The binder covers a patch of a Bacteroidota gamma-glutamylcyclotransferase where helices bearing aromatic and acidic side chains meet a loop rich in negative charge. It is a 63-residue minibinder that lays two helices across this surface. All structures and binding outcomes here are computed predictions, and none has been measured.

Target sequence: MNSPGVHKLFVYGSLRSGFKSHAYEYISRFFSFVGDAKVNGKLFDLGTYPAGVPSDDENYIIGELYTIKNEPEFAWAIGQLDDYEGVAVESDEVQLYQRGLVDVIINDTKTAAWIYWYMGSVEGKPLIQSGDMIEYLQQKNNPSATSAQ

Starting binder sequence: MSPRTRELLAILKIEEKELKALFKVHRKLRHQGADPGAIDAAYIAVLESRHRVHKVQRALAAQ

Modelled complex:
Amino acid sequence: MNSPGVHKLFVYGSLRSGFKSHAYEYISRFFSFVGDAKVNGKLFDLGTYPAGVPSDDENYIIGELYTIKNEPEFAWAIGQLDDYEGVAVESDEVQLYQRGLVDVIINDTKTAAWIYWYMGSVEGKPLIQSGDMIEYLQQKNNPSATSAQ
Amino acid sequence: MSPRTRELLAILKIEEKELKALFKVHRKLRHQGADPGAIDAAYIAVLESRHRVHKVQRALAAQ
Repeated sequence: MNSPGVHKLFVYGSLRSGFKSHAYEYISRFFSFVGDAKVNGKLFDLGTYPAGVPSDDENYIIGELYTIKNEPEFAWAIGQLDDYEGVAVESDEVQLYQRGLVDVIINDTKTAAWIYWYMGSVEGKPLIQSGDMIEYLQQKNNPSATSAQ
Repeated sequence: MSPRTRELLAILKIEEKELKALFKVHRKLRHQGADPGAIDAAYIAVLESRHRVHKVQRALAAQ
């Protein structure tokens, strides 16, 4: 049991529904979608995956809020995501993500949830100004179509 | 502890170690920016290993 009081999860990268990944299939199995949401933070493009980092300023990361379907399964479900993100890694590895608590803004209210923060350097990486990885990838992959808007 | 429970715990330890190793392979491929098909195949291996771990856990819970 990691935290018996908080059973919500905020996702903004490969775990988000818009990626249609096998990892998202895992999320949908154990968690129920609550709604589109945001958190204070900055989102960077690392090339193959996003890096969300905490921020005290007016930057937001756009994502999705989920809650556990069956509370007794939370420790198992979140532990598998911890291994996916590399929260507790072996001594010959670099820990890239850490799970933390954050205030999630949803429908102009705040609720606590878990988030995976990137622990590595974002120096020299592009800042995703919108904070929205799905929108960013759409623009990056289809620049002529996006630019015509 | 029953002999069956002891055997299942030993199997669980082996399967959990394999699962962690497969997660490590998957993370390495993601960080290296490997071919998307290779990353996907590595995660499928994780899912198969996770299924085996979960199956042993259910058997233990039935003890």

Each round mutates the best design so far and is compared with it. Mutations are carried forward only where stated.

Q: What happens when the binder takes H31I in helix 1 and Y43E in helix 2?

A: The pair is predicted to be damaging. Binder H31 rests against target Y49 and L96, and binder Y43 against target H22, A23 and Y84. The variant cannot be placed reliably. Losing both rings may remove useful packing, though their effects cannot be separated.

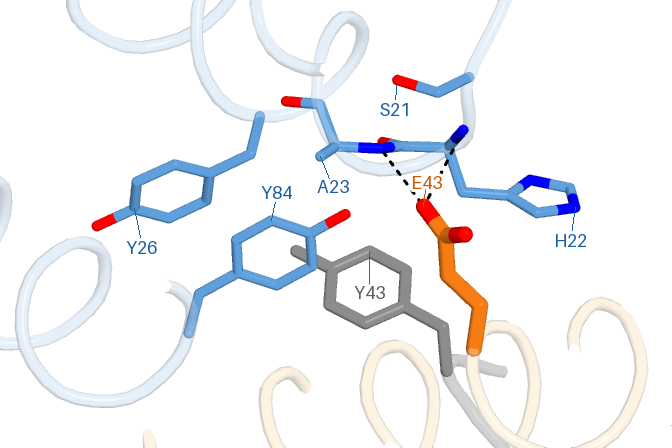
Y43E is shown near target H22, A23 and Y84, with the old side chain gray, the new one orange and target residues blue. Dashes in these pictures mark polar contacts in a single prediction; some don't hold up in repeat predictions, and the text doesn't count them.

Q: What does Q57N do in helix 2?

A: It is predicted to be tolerated, with essentially no change, and is not kept. Glutamine lies against target W76, while the shorter asparagine makes no lasting contact, suggesting that this contact contributes little.

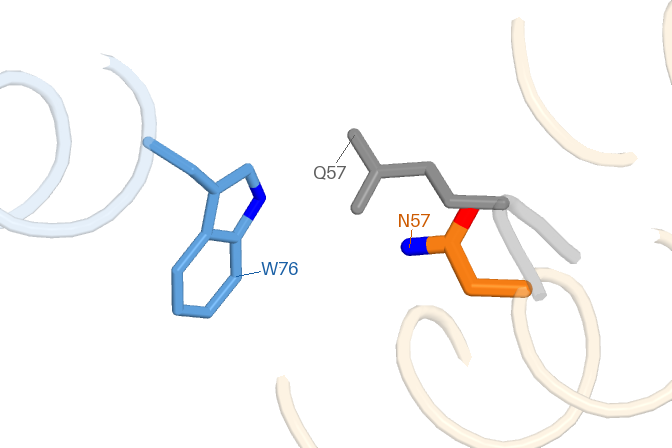
Q57N is shown with target W76.

Q: How does the binder fare with R27L in helix 1, G33I in the loop and V53M in helix 2?

A: This combination is predicted to be damaging. Binder R27 forms a salt bridge with target E93 and a hydrogen bond to the backbone of target D83, neither of which a leucine side chain can make. Binder G33 grazes target T48, and binder V53 meets target W76. With no dependable model of the new complex, any of the mutations could be responsible.

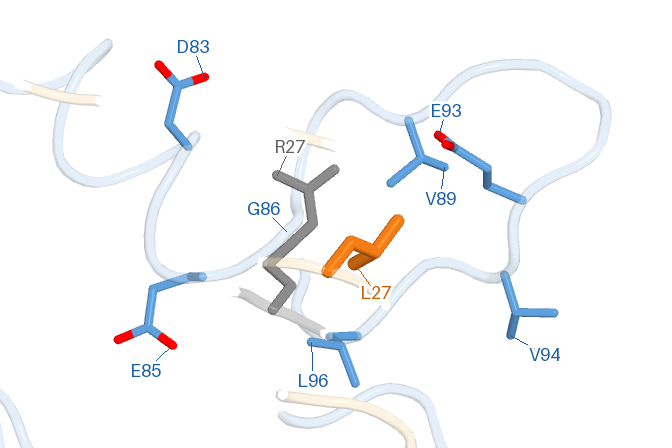
R27L is shown with target D83, G86 and E93.

Q: What comes of H54R in helix 2?

A: It is predicted to be strongly advantageous and is carried forward. Both histidine and arginine lie against target W76. Arginine's long, positive side chain may better suit that aromatic ring and the nearby acidic target E73. Elsewhere, binder H31 gains a backbone hydrogen bond to target T48, binder R30 loses its salt bridge with target E85, and binder Y43 and R50 lose packing against target A23 and Q80, respectively. These shifts do not readily explain so large a gain.

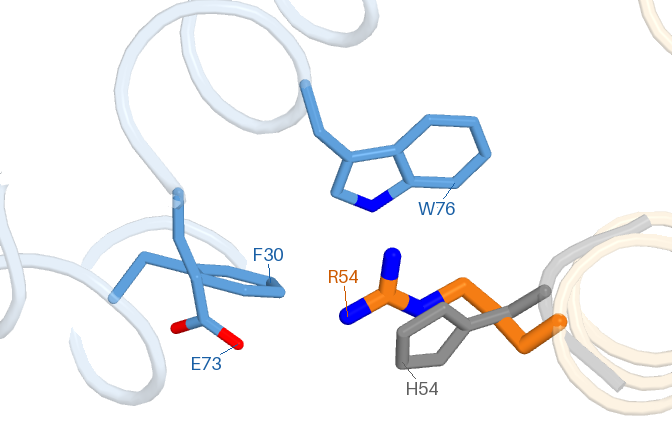
H54R is shown with target F30, E73 and W76.

Q: What is the effect of K20R in helix 1?

A: The swap is predicted to be severely damaging. Lysine forms a salt bridge with target D83, whereas arginine only brushes target E90. Other contacts shift too, and binder H31 loses its hydrogen bond to target T48. Since the charge is unchanged, its placement seems to matter.

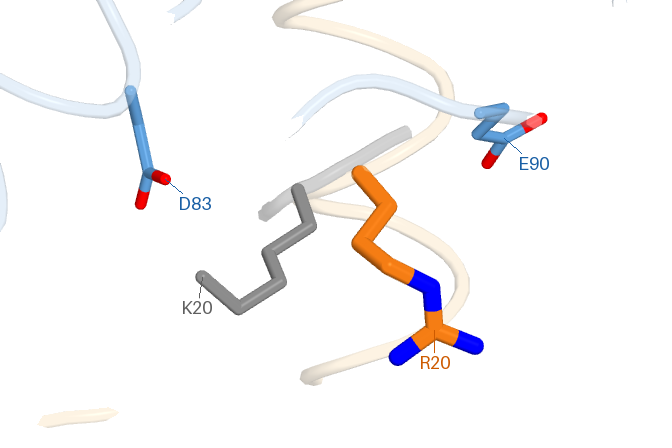
K20R is shown with target D83 and E90.

Q: And K20R together with R30H, also in helix 1?

A: A severely damaging effect is predicted. Besides altering the partner of target D83, this round replaces binder R30, which leans on target Y84 and hydrogen bonds to its backbone. Histidine may lack the reach, but no reliable complex emerges, and K20R is already costly alone.

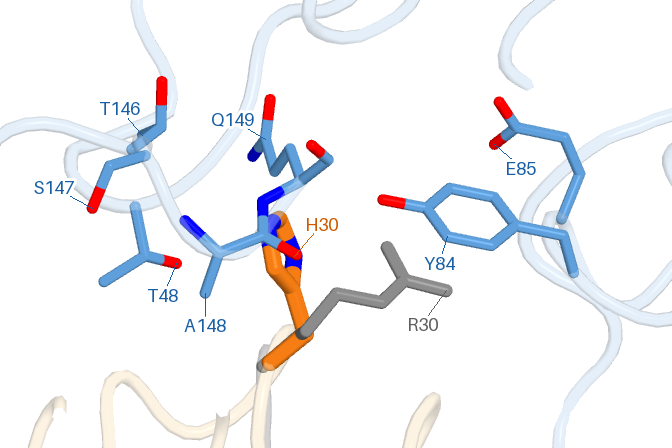
R30H is overlaid on the earlier design's pose, near target T48, Y84 and E85.

Q: What follows from F23H and R27Y in helix 1?

A: Together they are predicted to be highly damaging. Binder F23 nestles against target Q80, D83 and Y84, while binder R27 runs along target Y84, E85 and G86 and pairs with target E93. The variant's position is uncertain. A smaller, more polar ring at 23 and a lost charge at 27 could each weaken the fit.

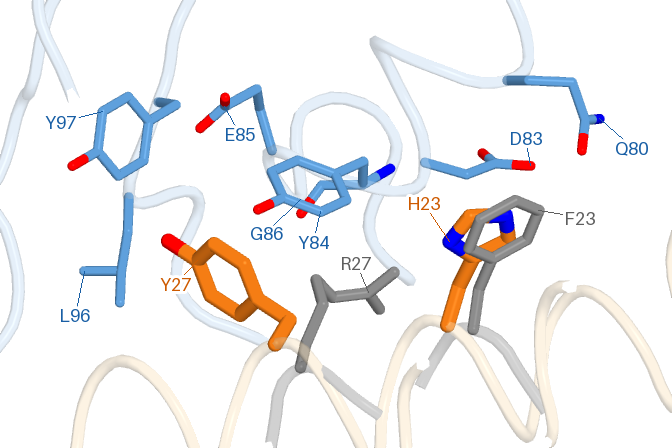
R27Y and F23H are shown with target Q80, D83, Y84 and E85.

Q: How does K24N in helix 1 turn out?

A: It is predicted to be severely damaging. Lysine makes salt bridges with target E90 and D92. Asparagine keeps the packing against target E93 and adds a hydrogen bond to it, but loses both bridges. A short, neutral amide appears to be a poor substitute for positive charge beside this acidic loop.

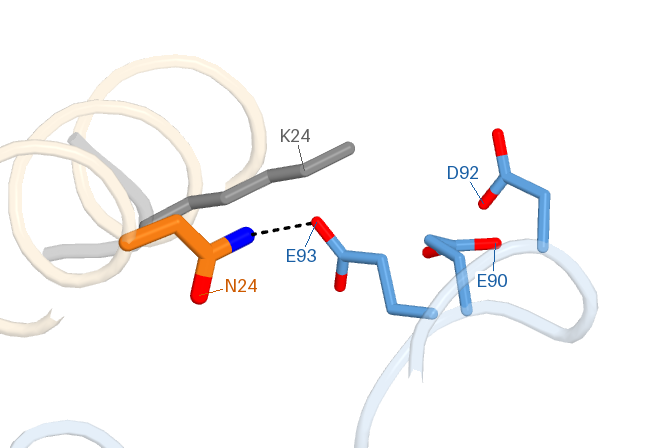
K24N is shown with target E90, D92 and E93.

Q: What about L19W in helix 1?

A: The prediction is that it is highly damaging. Leucine only skims target W76 and Q80, and with tryptophan the binder has no well-defined placement. There may be too little room for the larger side chain.

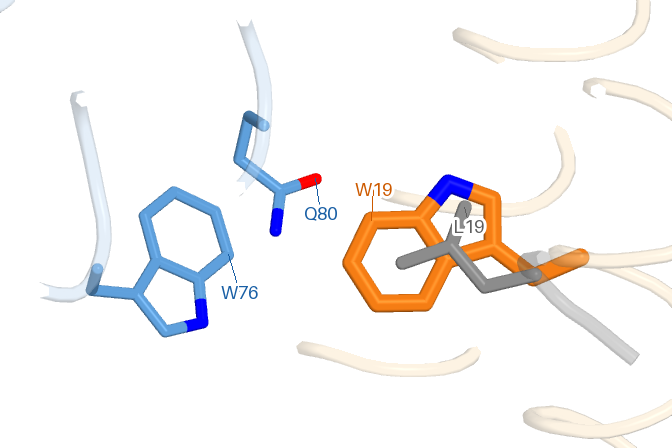
L19W is shown with target W76 and Q80.

Q: What happens with R30Y and H31W in helix 1, plus R54E in helix 2?

A: The set is predicted to be severely damaging. Beforehand, binder R30 engages target Y84, binder H31 meets target T48, Y49 and L96, and binder R54 lies on target W76. The new contacts cannot be trusted. Bulkier rings might crowd the end of helix 1, and glutamate might be repelled by target E73.

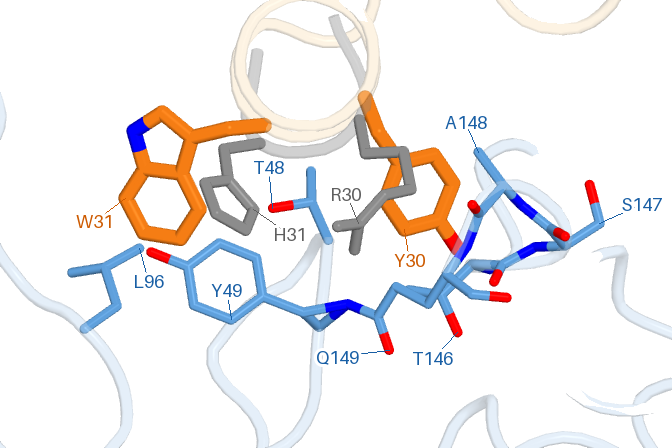
H31W and R30Y are overlaid on the earlier design's pose, near target T48, Y49 and L96.

Q: How do R27N in helix 1 and G33L in the loop perform?

A: They are predicted to be strongly damaging, and no convincing complex results. Asparagine cannot reproduce the salt bridge from binder R27 to target E93. Replacing the glycine beside target T48 may also strain the turn between the binder's helices.

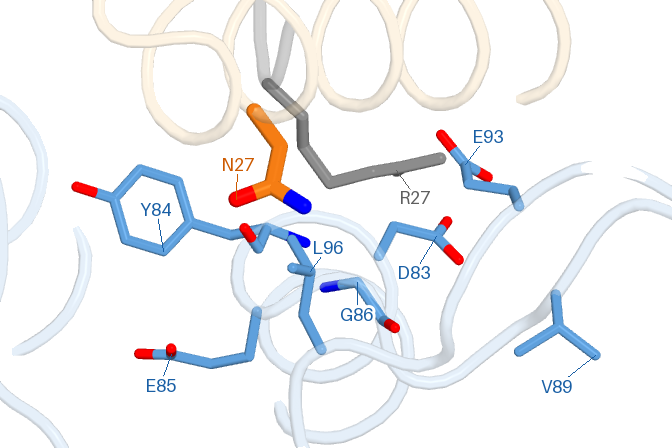
R27N is shown with target D83, Y84, G86 and E93.

Q: What does R30E do on its own in helix 1?

A: This charge reversal is predicted to be severely damaging. Arginine donates a hydrogen bond to the backbone of target Y84, which a charged glutamate side chain cannot do. The variant has no settled position, but repulsion from the neighboring target E85 is a plausible further cost.

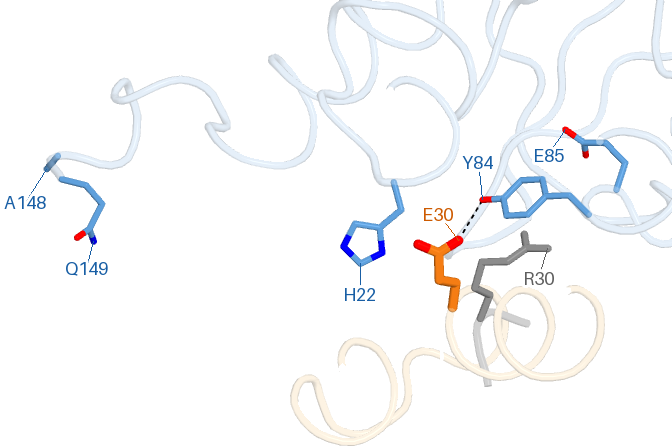
R30E is shown with target H22, Y84 and E85.

Q: What results from K24N and H31L in helix 1 with Y43Q in helix 2?

A: The three are predicted to be highly damaging. They remove the charge that pairs with target E90 and D92, the ring against target Y49 and L96, and the ring against target H22. The new arrangement is unresolved. K24N alone carries a large penalty, so little can be concluded about the other two.

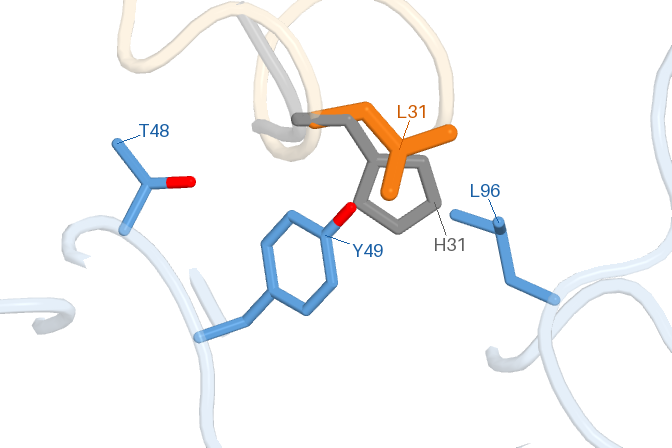
H31L is overlaid on the earlier design's pose, near target T48, Y49 and L96.

Q: What if helix 1 carries F23H and R27E?

A: Predictions mark this pair as severely damaging. The phenylalanine against target Q80, D83 and Y84 is gone, and an acid replaces the partner of target E93. Charge repulsion is a reasonable guess, although there is no reliable structure to check it against.

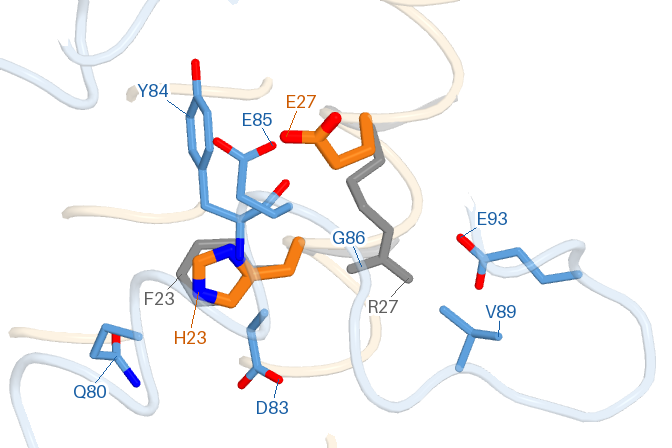
R27E and F23H are overlaid on the earlier design's pose, near target D83, Y84 and E93.

Q: How does the binder respond to K24R in helix 1 and D40A in helix 2?

A: The pair is predicted to be advantageous, and both mutations join H54R in the best design so far. Lysine bridges to target E90 and D92, while arginine bridges to target D92 and E93. Binder D40 only grazes target H22, and alanine has no persistent contact. The gain could reflect arginine's broader charged group, the removal of an acid near an acidic target, or both.

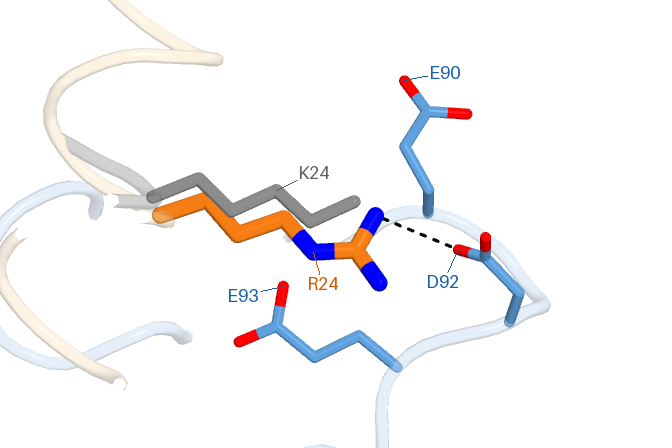
K24R is shown with target E90, D92 and E93.

Q: What do F23W, R27E and H31Y do in helix 1?

A: They are predicted to be severely damaging. The modelled binder shifts to another surface, and these positions leave their partners around target Y84, E93 and Y49. Binder W23 now lies on target P54, S55 and D56, and binder Y31 on target F44 and V122. Binder E27 pairs with target K42 but sits near the like-charged target D57. The move suggests a lost match to the original patch.

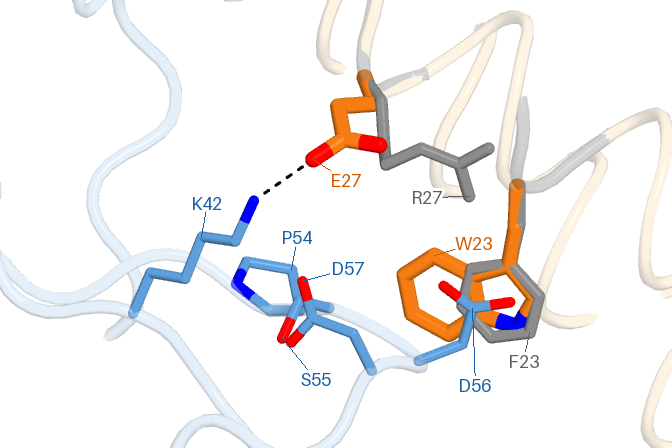
R27E and F23W are shown near target K42, P54 and D57, with the old binder overlaid on the new pose.

Q: What is the outcome of H26N in helix 1 with L47Q and R50Q in helix 2?

A: This set is predicted to be advantageous, and all three are kept. Binder H26 rests on target Y84, which asparagine only brushes. Neither side chain at binder position 47 holds a stable contact. At binder position 50, glutamine retains arginine's packing against target W76 and hydrogen bond to target Q80, but no longer meets target Y26. The contacts do not explain the gain, and no single mutation can be credited.

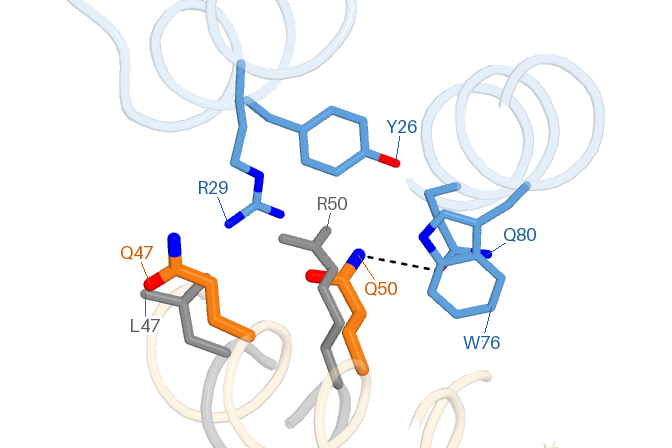
R50Q and L47Q are shown with target Y26, W76 and Q80.

The best design overall carries K24R, H26N, D40A, L47Q, R50Q and H54R, and its predicted binding ranks far above that of the start. Its interface is modelled with confidence and includes a salt bridge from binder R54 to target E73.

Final binder sequence: MSPRTRELLAILKIEEKELKALFRVNRKLRHQGADPGAIAAAYIAVQESQHRVRKVQRALAAQ

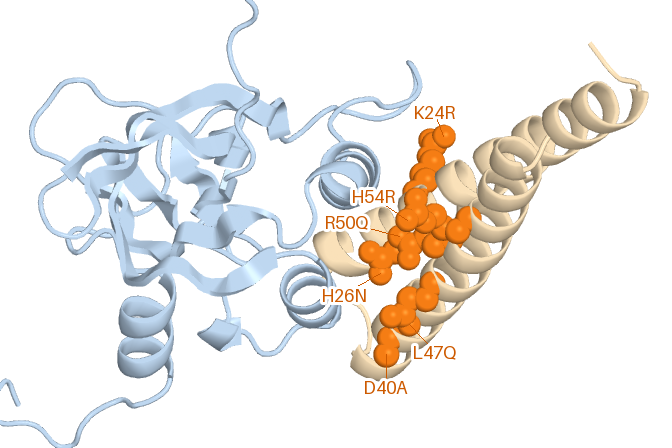
The final complex shows the target in pale blue and the binder in pale orange, with side chains that differ from the start as orange spheres.

Q: What does this target want from a binder?

A: The predictions favor well-placed positive charges along binder helix 1: lysine at 20 for target D83, arginine or lysine at 24 for the acidic loop, arginine at 27 for target E93 and the D83 backbone, and arginine at 30 for the backbone of target Y84. The best design also retains the packing of binder F23, H31 and Y43, though none is varied alone.

On helix 2, the predictions favor arginine at 54 beside target W76 and E73. Binder Q50, V53 and Q57 surround the same tryptophan, and position 57 also accepts asparagine. The changes to avoid, as modelled, are tryptophan at 19, arginine at 20, asparagine at 24 and glutamate at 30. Replacing binder R27 also looks unfavorable, although that evidence comes entirely from combined mutations.